# Mutating a nanobody against a RidA family protein

The target is a RidA family protein from Actinomycetota: MTERPYSLFRKIDNFVVTSGALGLDPDQYGAKLVEGGVLEQLSAALRNAEGILMEAGLTRKNVFKANMYLTSLDELTSCNELWLKFFEDPRPVRTTVAVLELPRKALVEIELWAHINTPG

The starting nanobody, numbered sequentially along its chain: EVQLVESGGGLVQTGDSLRLSCAASGSTGSMNFAAWFRQAPGKQRELVARVFVGYPTKYADFAKVRFTISRDTAKQTVYLQMSSLRPEDTAVYYCAVVIGLDGYWGQGTQVTVSS

Backbone model:
Amino acid sequence: MTERPYSLFRKIDNFVVTSGALGLDPDQYGAKLVEGGVLEQLSAALRNAEGILMEAGLTRKNVFKANMYLTSLDELTSCNELWLKFFEDPRPVRTTVAVLELPRKALVEIELWAHINTPG
Amino acid sequence: EVQLVESGGGLVQTGDSLRLSCAASGSTGSMNFAAWFRQAPGKQRELVARVFVGYPTKYADFAKVRFTISRDTAKQTVYLQMSSLRPEDTAVYYCAVVIGLDGYWGQGTQVTVSS
């Protein structure tokens, strides 16, 4: 039983900011990245981020800013194809960077910023 | 398309119990997040309880002793067992789930607790 050193999200006024979401296996308690490459991990990370938003009472439609952290940009085009299926218009603004390393040797990590809206 | 069907609400008296159900139909994806929210008239919607794979189950302070969230992943159904109901529990209760990549909200079920 390990205490998490950060919140899943913080809600300050009308803004919600999520903790970074990794592509964790939904069938394993907190421990393991999904099998596969960056696309499988991105899919799982987006699913996990949606859960964090839902806990805050929001959905992807409330997201106005995203950060996508990758360990390589080699498959960015494929990541963008998946991204376009997840975020419809109007899409959040996005910063994408390659970083040296992510926690658990993850290939992708997603951070989302949202603003409170009436649920649709 | 996925549809959420909430049931089990109604009019009850103080001290009664109710079991809310929320069944997701039309999807075969994994349900990694499931929650109940409630909204009383003139109030903001608030989390009651949630199950989130990889995280401890969470309850609002008012729910910790009296309510239990559970799910049956084979039936893609989430439940809220409510006991010792009070008039302040009167609200529309909403189910929320993430299945596959997508989040879904139910239309709500009314719970009314009379004194």

All structures and effects on binding described here are computed predictions, not laboratory measurements.

## 1. V53H, G100N, L101Y and G103H

In the starting binder, V53 of CDR2 rests on target P26. In CDR3, G100 grazes target R47, L101 lies against S43 and R47, and the backbones of L101 and G103 hydrogen-bond to target R60 and E50, respectively. With all four mutated, the variant is far inferior by the score, so the start remains the parent. No reliable pose emerges, and no single mutation can be blamed.

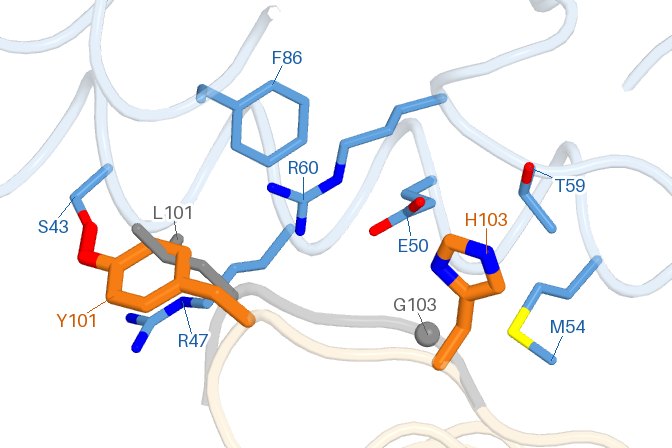
L101Y and G103H near target S43, R47, E50 and R60, with old side chains gray, new ones orange and target residues blue. Throughout, dashed lines are the polar contacts of just the one model drawn; the discussion ignores those that don't recur across predictions.

## 2. N32H

N32, in CDR1, touches target P26 and R47 and hydrogen-bonds to N48. Histidine is superior by the score, and this variant becomes the parent. H32 keeps the P26 and R47 contacts without the hydrogen bond, which suggests that its flat ring fills the space between them better than the amide does.

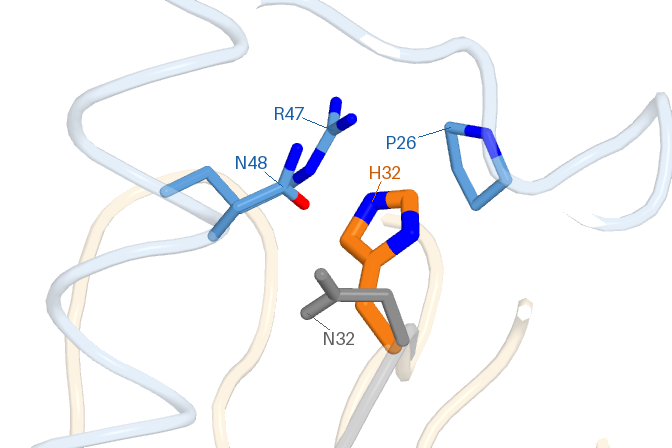
N32H among target P26, R47 and N48.

## 3. Y104S

Y104, in CDR3, only brushes target M54. Shortening it to serine gives a variant inferior to the parent by the score. S104 brushes the same methionine, but the salt bridge from binder D102 to target R60 disappears. The tyrosine may act indirectly, holding the loop in a shape that supports that bridge.

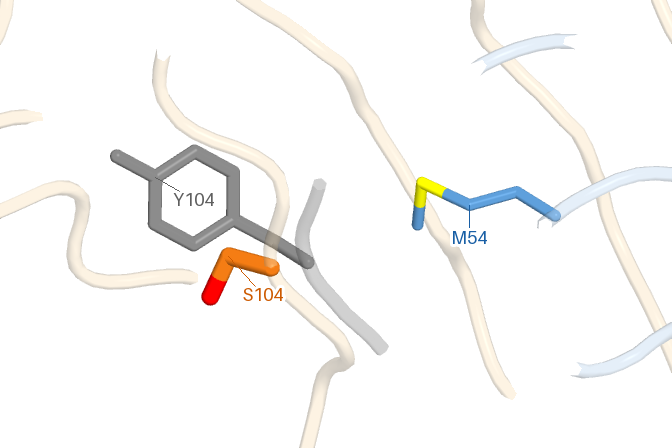
Y104S beside target M54.

## 4. K58H

K58, in CDR2, forms a salt bridge with E55 on the target helix. By the score, histidine is inferior, and the lysine stays. H58 hardly reaches E55. Being shorter and mostly uncharged at neutral pH, it is probably a poor partner for the carboxylate.

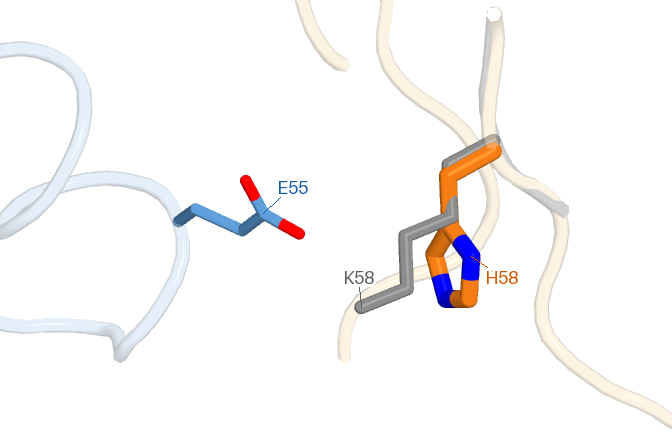
K58H beside target E55.

## 5. F52Y

The CDR2 residue F52 lies on the target helix at N48, G51 and I52, and tyrosine adds a hydroxyl to its ring. The variant proves far inferior by the score and cannot be placed on the target with confidence. Target G51 has no side chain, so a ring can sit very close to the helix, perhaps leaving a hydroxyl neither room nor a hydrogen-bond partner.

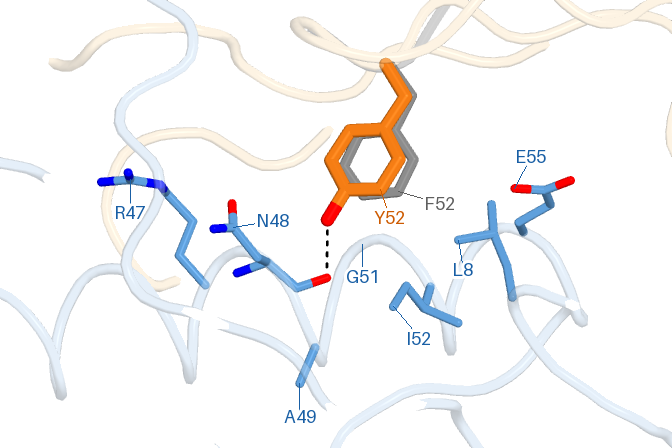
F52Y with target N48, G51, I52 and their neighbors.

## 6. G54F

Binder G54, in CDR2, makes only glancing contact with target P26, Y29 and G30. Phenylalanine leaves the score essentially level, and the parent is kept. The new ring does settle against target L24, P26, G30 and N48. There appears to be room for a large side chain, but the added contact brings no clear gain in predicted binding.

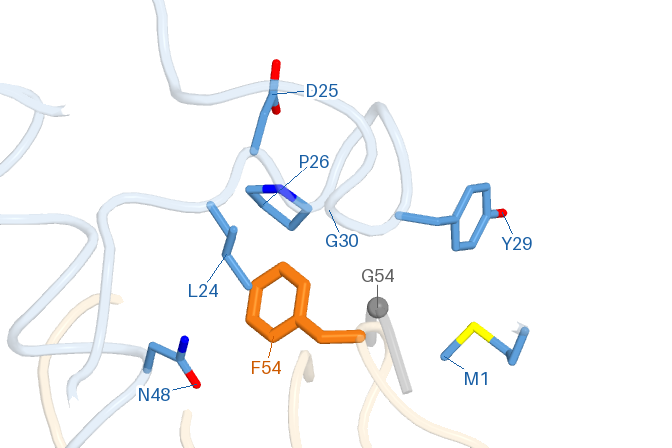
G54F among target L24, P26, Y29, G30 and N48.

## 7. A96V

A96 sits at the base of CDR3, just within reach of target M54. Valine is far inferior by the score, with no dependable pose. So faint a contact does not explain the result. The branched side chain might crowd its own neighbors and shift the loop.

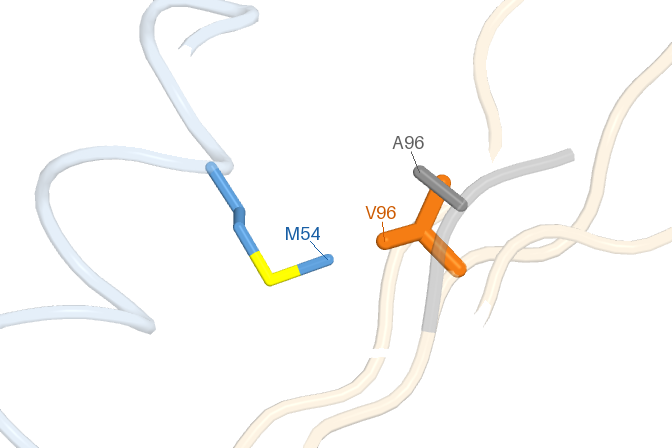
A96V near target M54.

## 8. Y55R

Y55, in CDR2, leans on R4 and L8 in the target's N-terminal loop. The arginine variant comes out inferior by the score. R55 still touches L8 but brings a positive charge close to target R4, and binder H32 loses contact with target P26. Charge repulsion is a likely contributor.

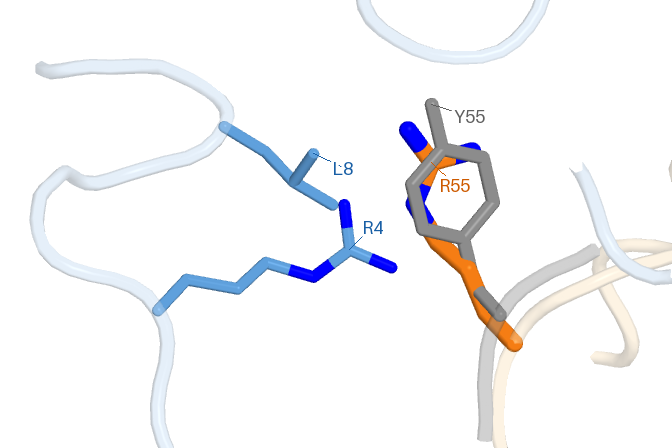
Y55R alongside target R4 and L8.

## 9. H32D, F52M, V98A and I99V

These mutations span all three CDRs. Binder H32 contacts target P26 and R47, F52 covers target N48, G51 and I52, V98 meets target E50, and I99 has no consistent partner. The combination is far inferior by the score and yields no trustworthy complex. Losing two rings and trimming a valine plausibly removes too much packing, though the effects cannot be separated.

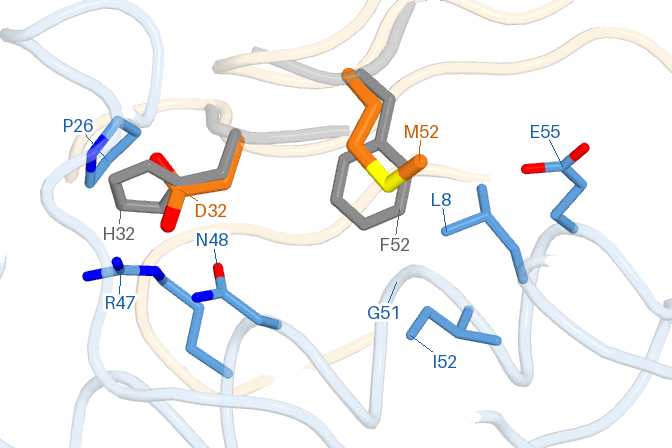
F52M and H32D, laid onto the parent's pose, near target P26, R47, N48, G51 and I52.

## 10. F52D

Here aspartate replaces the binder ring that covers target N48, G51 and I52. By the score the variant is far inferior, and its placement is uncertain. A short, charged side chain would give up the packing and be costly to bury. Taken with F52Y, this suggests a site that prefers a purely nonpolar ring.

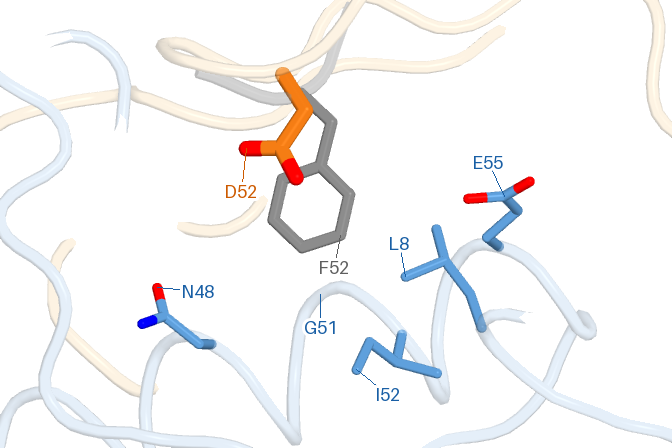
F52D, laid onto the parent's pose, by target N48, G51 and I52.

## 11. G103P

G103, in CDR3, hydrogen-bonds through its backbone to target E50. Proline is far inferior to the parent by the score, leaving no reliable pose to inspect. It has no backbone NH to donate and sharply restricts the chain, so it could break that bond, distort the loop, or both.

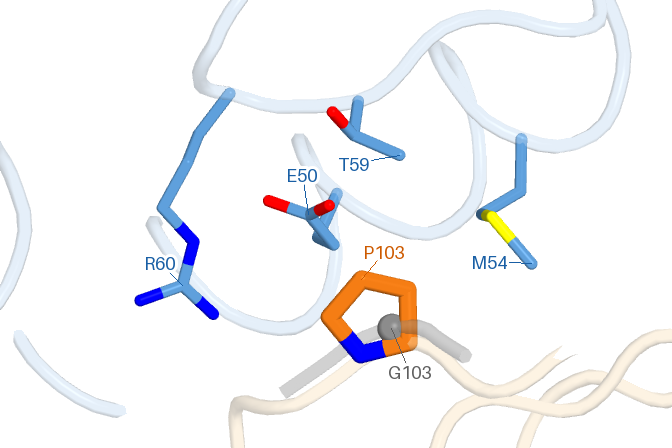
G103P near target E50, M54, T59 and R60.

## 12. Y55G

This mutation removes the binder side chain that rests against target R4 and L8. The result is far inferior by the score, and no convincing complex is predicted. Arginine, which retains the L8 contact, costs less, so packing against this target loop probably matters. Glycine may also loosen CDR2.

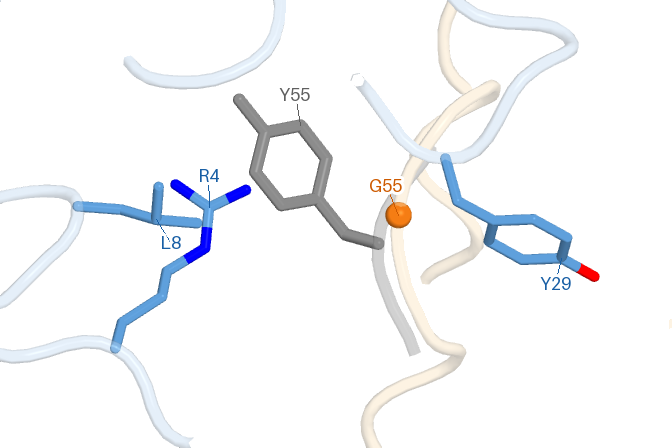
Y55G with target R4, L8 and Y29.

## 13. V53L, G54M, G100E and G103S

In CDR2, V53 rests on target P26, while G54 skims P26, Y29 and G30. In CDR3, G100 grazes target R47 and the G103 backbone bonds to target E50. This variant is superior by the score, and all four mutations join H32 in the new parent.

L53 stays on target P26, and binder M54 reaches target L24, P26 and N48. S103 hydrogen-bonds to target E50 and fits against both E50 and target M54. E100 makes only slight contact with target R47, and binder D102 loses its salt bridge to target R60. The added packing may outweigh that loss, but the credit belongs to the set.

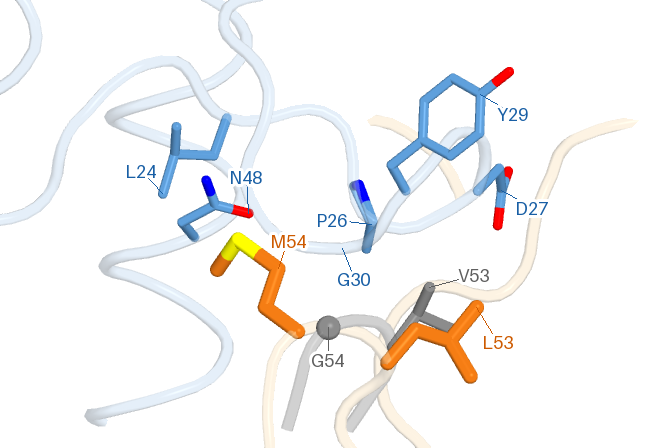
G54M and V53L near target L24, P26 and N48.

## 14. L53F, K58H, V97R and S103R

In the parent, L53 touches target P26 and K58 pairs with target E55. V97 barely meets target M54, while S103 contacts that methionine and bonds to target E50. Mutating all four is far inferior by the score, with no credible pose. K58H is already unfavorable alone in an earlier parent, and two bulky arginines may also disrupt CDR3 beside the helix.

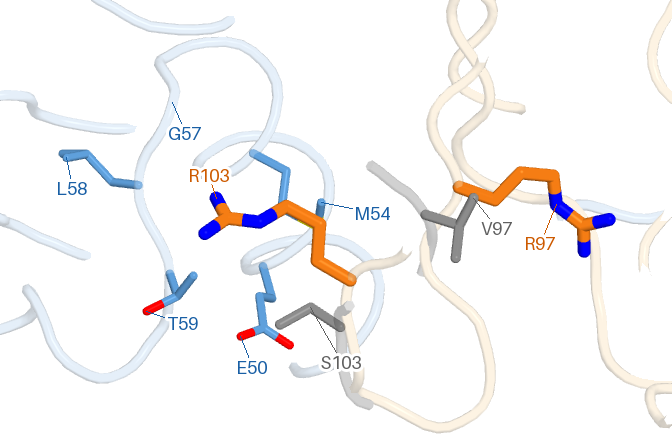
S103R and V97R near target E50, M54 and G57.

## 15. F33K

F33, in CDR1, spreads over target G51, M54 and E55. The lysine variant is far inferior by the score and finds no well-defined position on the target. Although lysine could in principle pair with E55, this stretch of helix seems to need the broad nonpolar face of a ring.

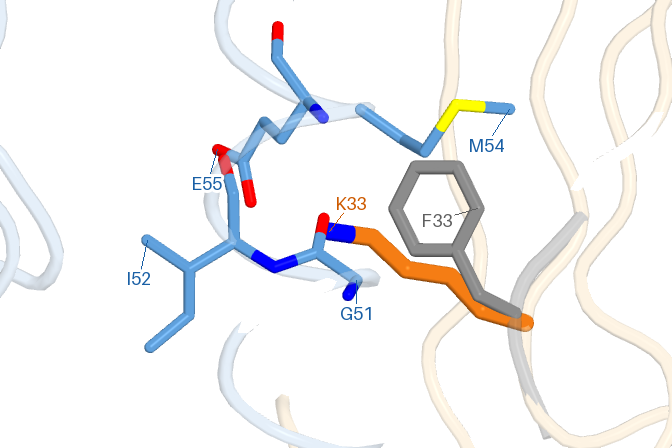
F33K, laid onto the parent's pose, by target G51, I52, M54 and E55.

## 16. Y104S

The mutation from variant 3 is now made in the current parent, where Y104 again only brushes target M54. This time it is superior by the score and is carried forward. S104 makes the same faint contact, and binder M54 comes off target P26, so these changes do not explain the gain. The earlier penalty may no longer apply, because this parent already lacks the bridge from binder D102 to target R60.

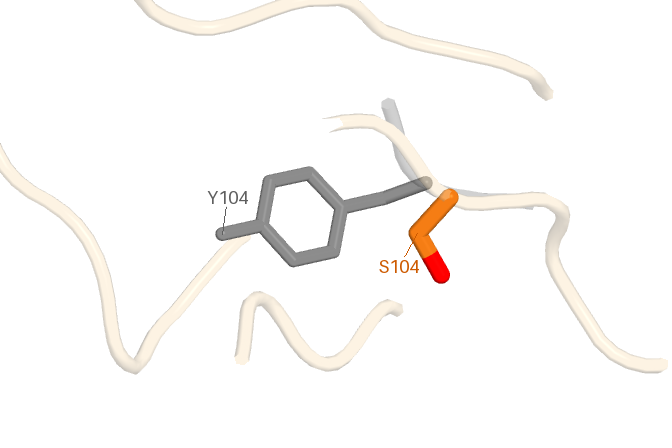
Y104S on the binder, with no target residue near enough to draw.

## 17. H32N, L53V, V98I and S103G

Three positions revert to their starting residues, and V98 grows by one carbon. In this parent, H32 hydrogen-bonds to target R47, L53 touches target P26, and V98 and S103 both sit against target E50 and M54, with S103 bonded to E50. By the score, the variant is far inferior.

N32 touches target P26 instead of R47, and G103 keeps only glancing contacts, while V53 and I98 retain their partners. Binder M54 gains target P26, Y29 and G30, but E100 loses the salt bridge it now makes to target R47 in the parent, and L101 leaves target F86. A looser predicted grip around R47 and E50 is the likely cause, though no mutation is isolated.

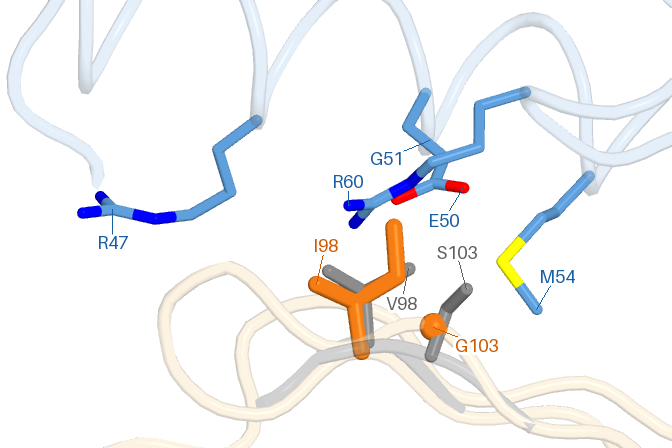
V98I and S103G near target R47, E50, M54 and R60.

## 18. L101Y

L101, in CDR3, nestles among target L46, R47 and F86, with its backbone bonded to target R60. Tyrosine is inferior by the score. It keeps the backbone bond and the R47 contact but trades L46 and F86 for S43. Meanwhile binder F52 loses target N48, and binder M54 regains target P26. The larger, polar-tipped ring probably fits the hydrophobic patch less well than leucine.

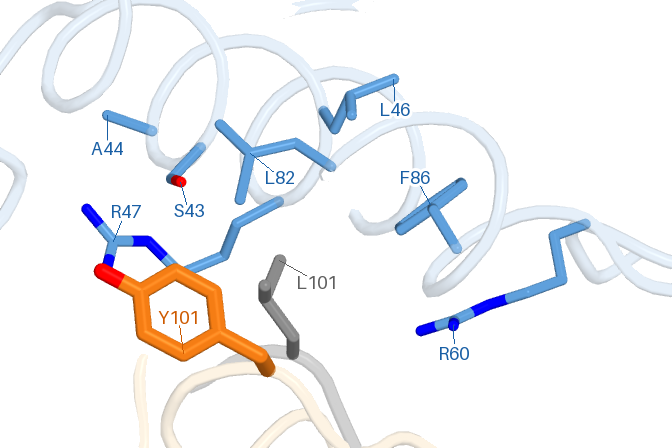
L101Y among target S43, L46, R47, R60 and F86.

## 19. F52Q, A96K, L101V and S104L

Binder F52 covers target N48, G51 and I52, and L101 engages target L46, R47, F86 and R60. A96 and S104 each just graze target M54. The variant is far inferior by the score and has no reliable pose, so the parent stands. Earlier single mutations make positions 52 and 96 plausible suspects, but these particular substitutions are only tested together.

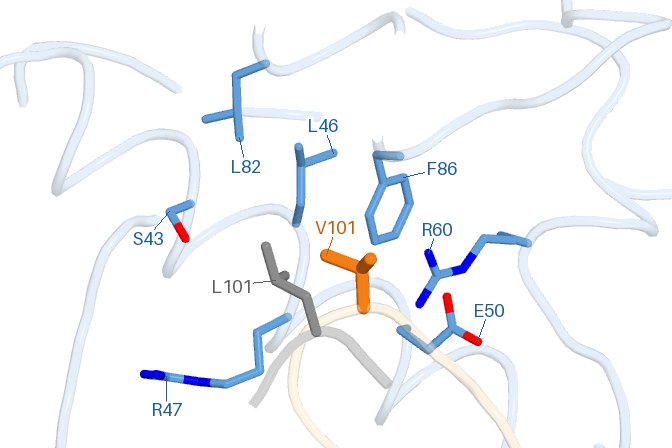
L101V, laid onto the parent's pose, near target L46, R47, R60 and F86.

## The final design and what the target favors

The best design is variant 16: EVQLVESGGGLVQTGDSLRLSCAASGSTGSMHFAAWFRQAPGKQRELVARVFLMYPTKYADFAKVRFTISRDTAKQTVYLQMSSLRPEDTAVYYCAVVIELDSSWGQGTQVTVSS

It carries N32H, V53L, G54M, G100E, G103S and Y104S. It is far superior to the start by the score, and its interface is predicted with confidence.

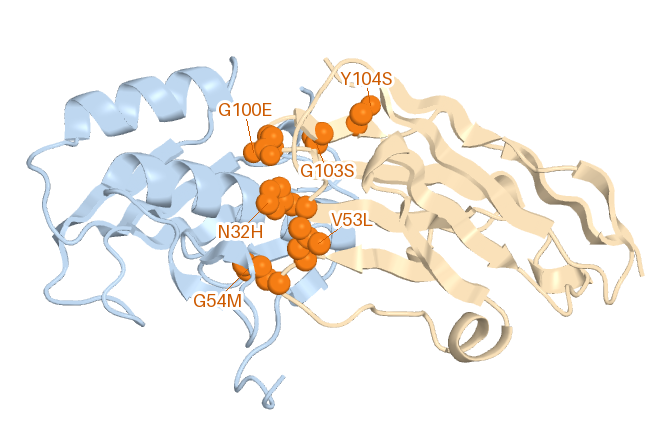
The whole final complex, with the target pale blue, the binder pale orange and side chains that differ from the start as orange spheres.

The predictions favor a binder that lays nonpolar rings along the target helix around G51. Binder F33 and F52 are central, and every polar or charged replacement tried there is heavily penalized. Framework F37 and W105, never mutated here, extend that surface toward target G57. On either side, the predictions prefer tyrosine at binder position 55 against target R4 and L8, and leucine at 101 against target L46 and F86.

Around this core, the favored side chains complement the target's charges. Binder R50 and K58 pair with target E55, H32 and E100 engage target R47, and a small serine at 103 bonds to target E50. Binder L53 and M54 cover the target strand from L24 to P26. Of these residues, only H32 and K58 are supported by single mutations, while L53, M54, E100 and S103 are favored as a group.

The predictions argue against a positive charge facing target R4, glycine at binder position 55, proline at 103 and extra bulk at 96. More contact is not automatically better, as G54F shows. Serine at 104 is favored only in the later parent, so a mutation at the edge of this interface deserves another look once its neighbors have changed.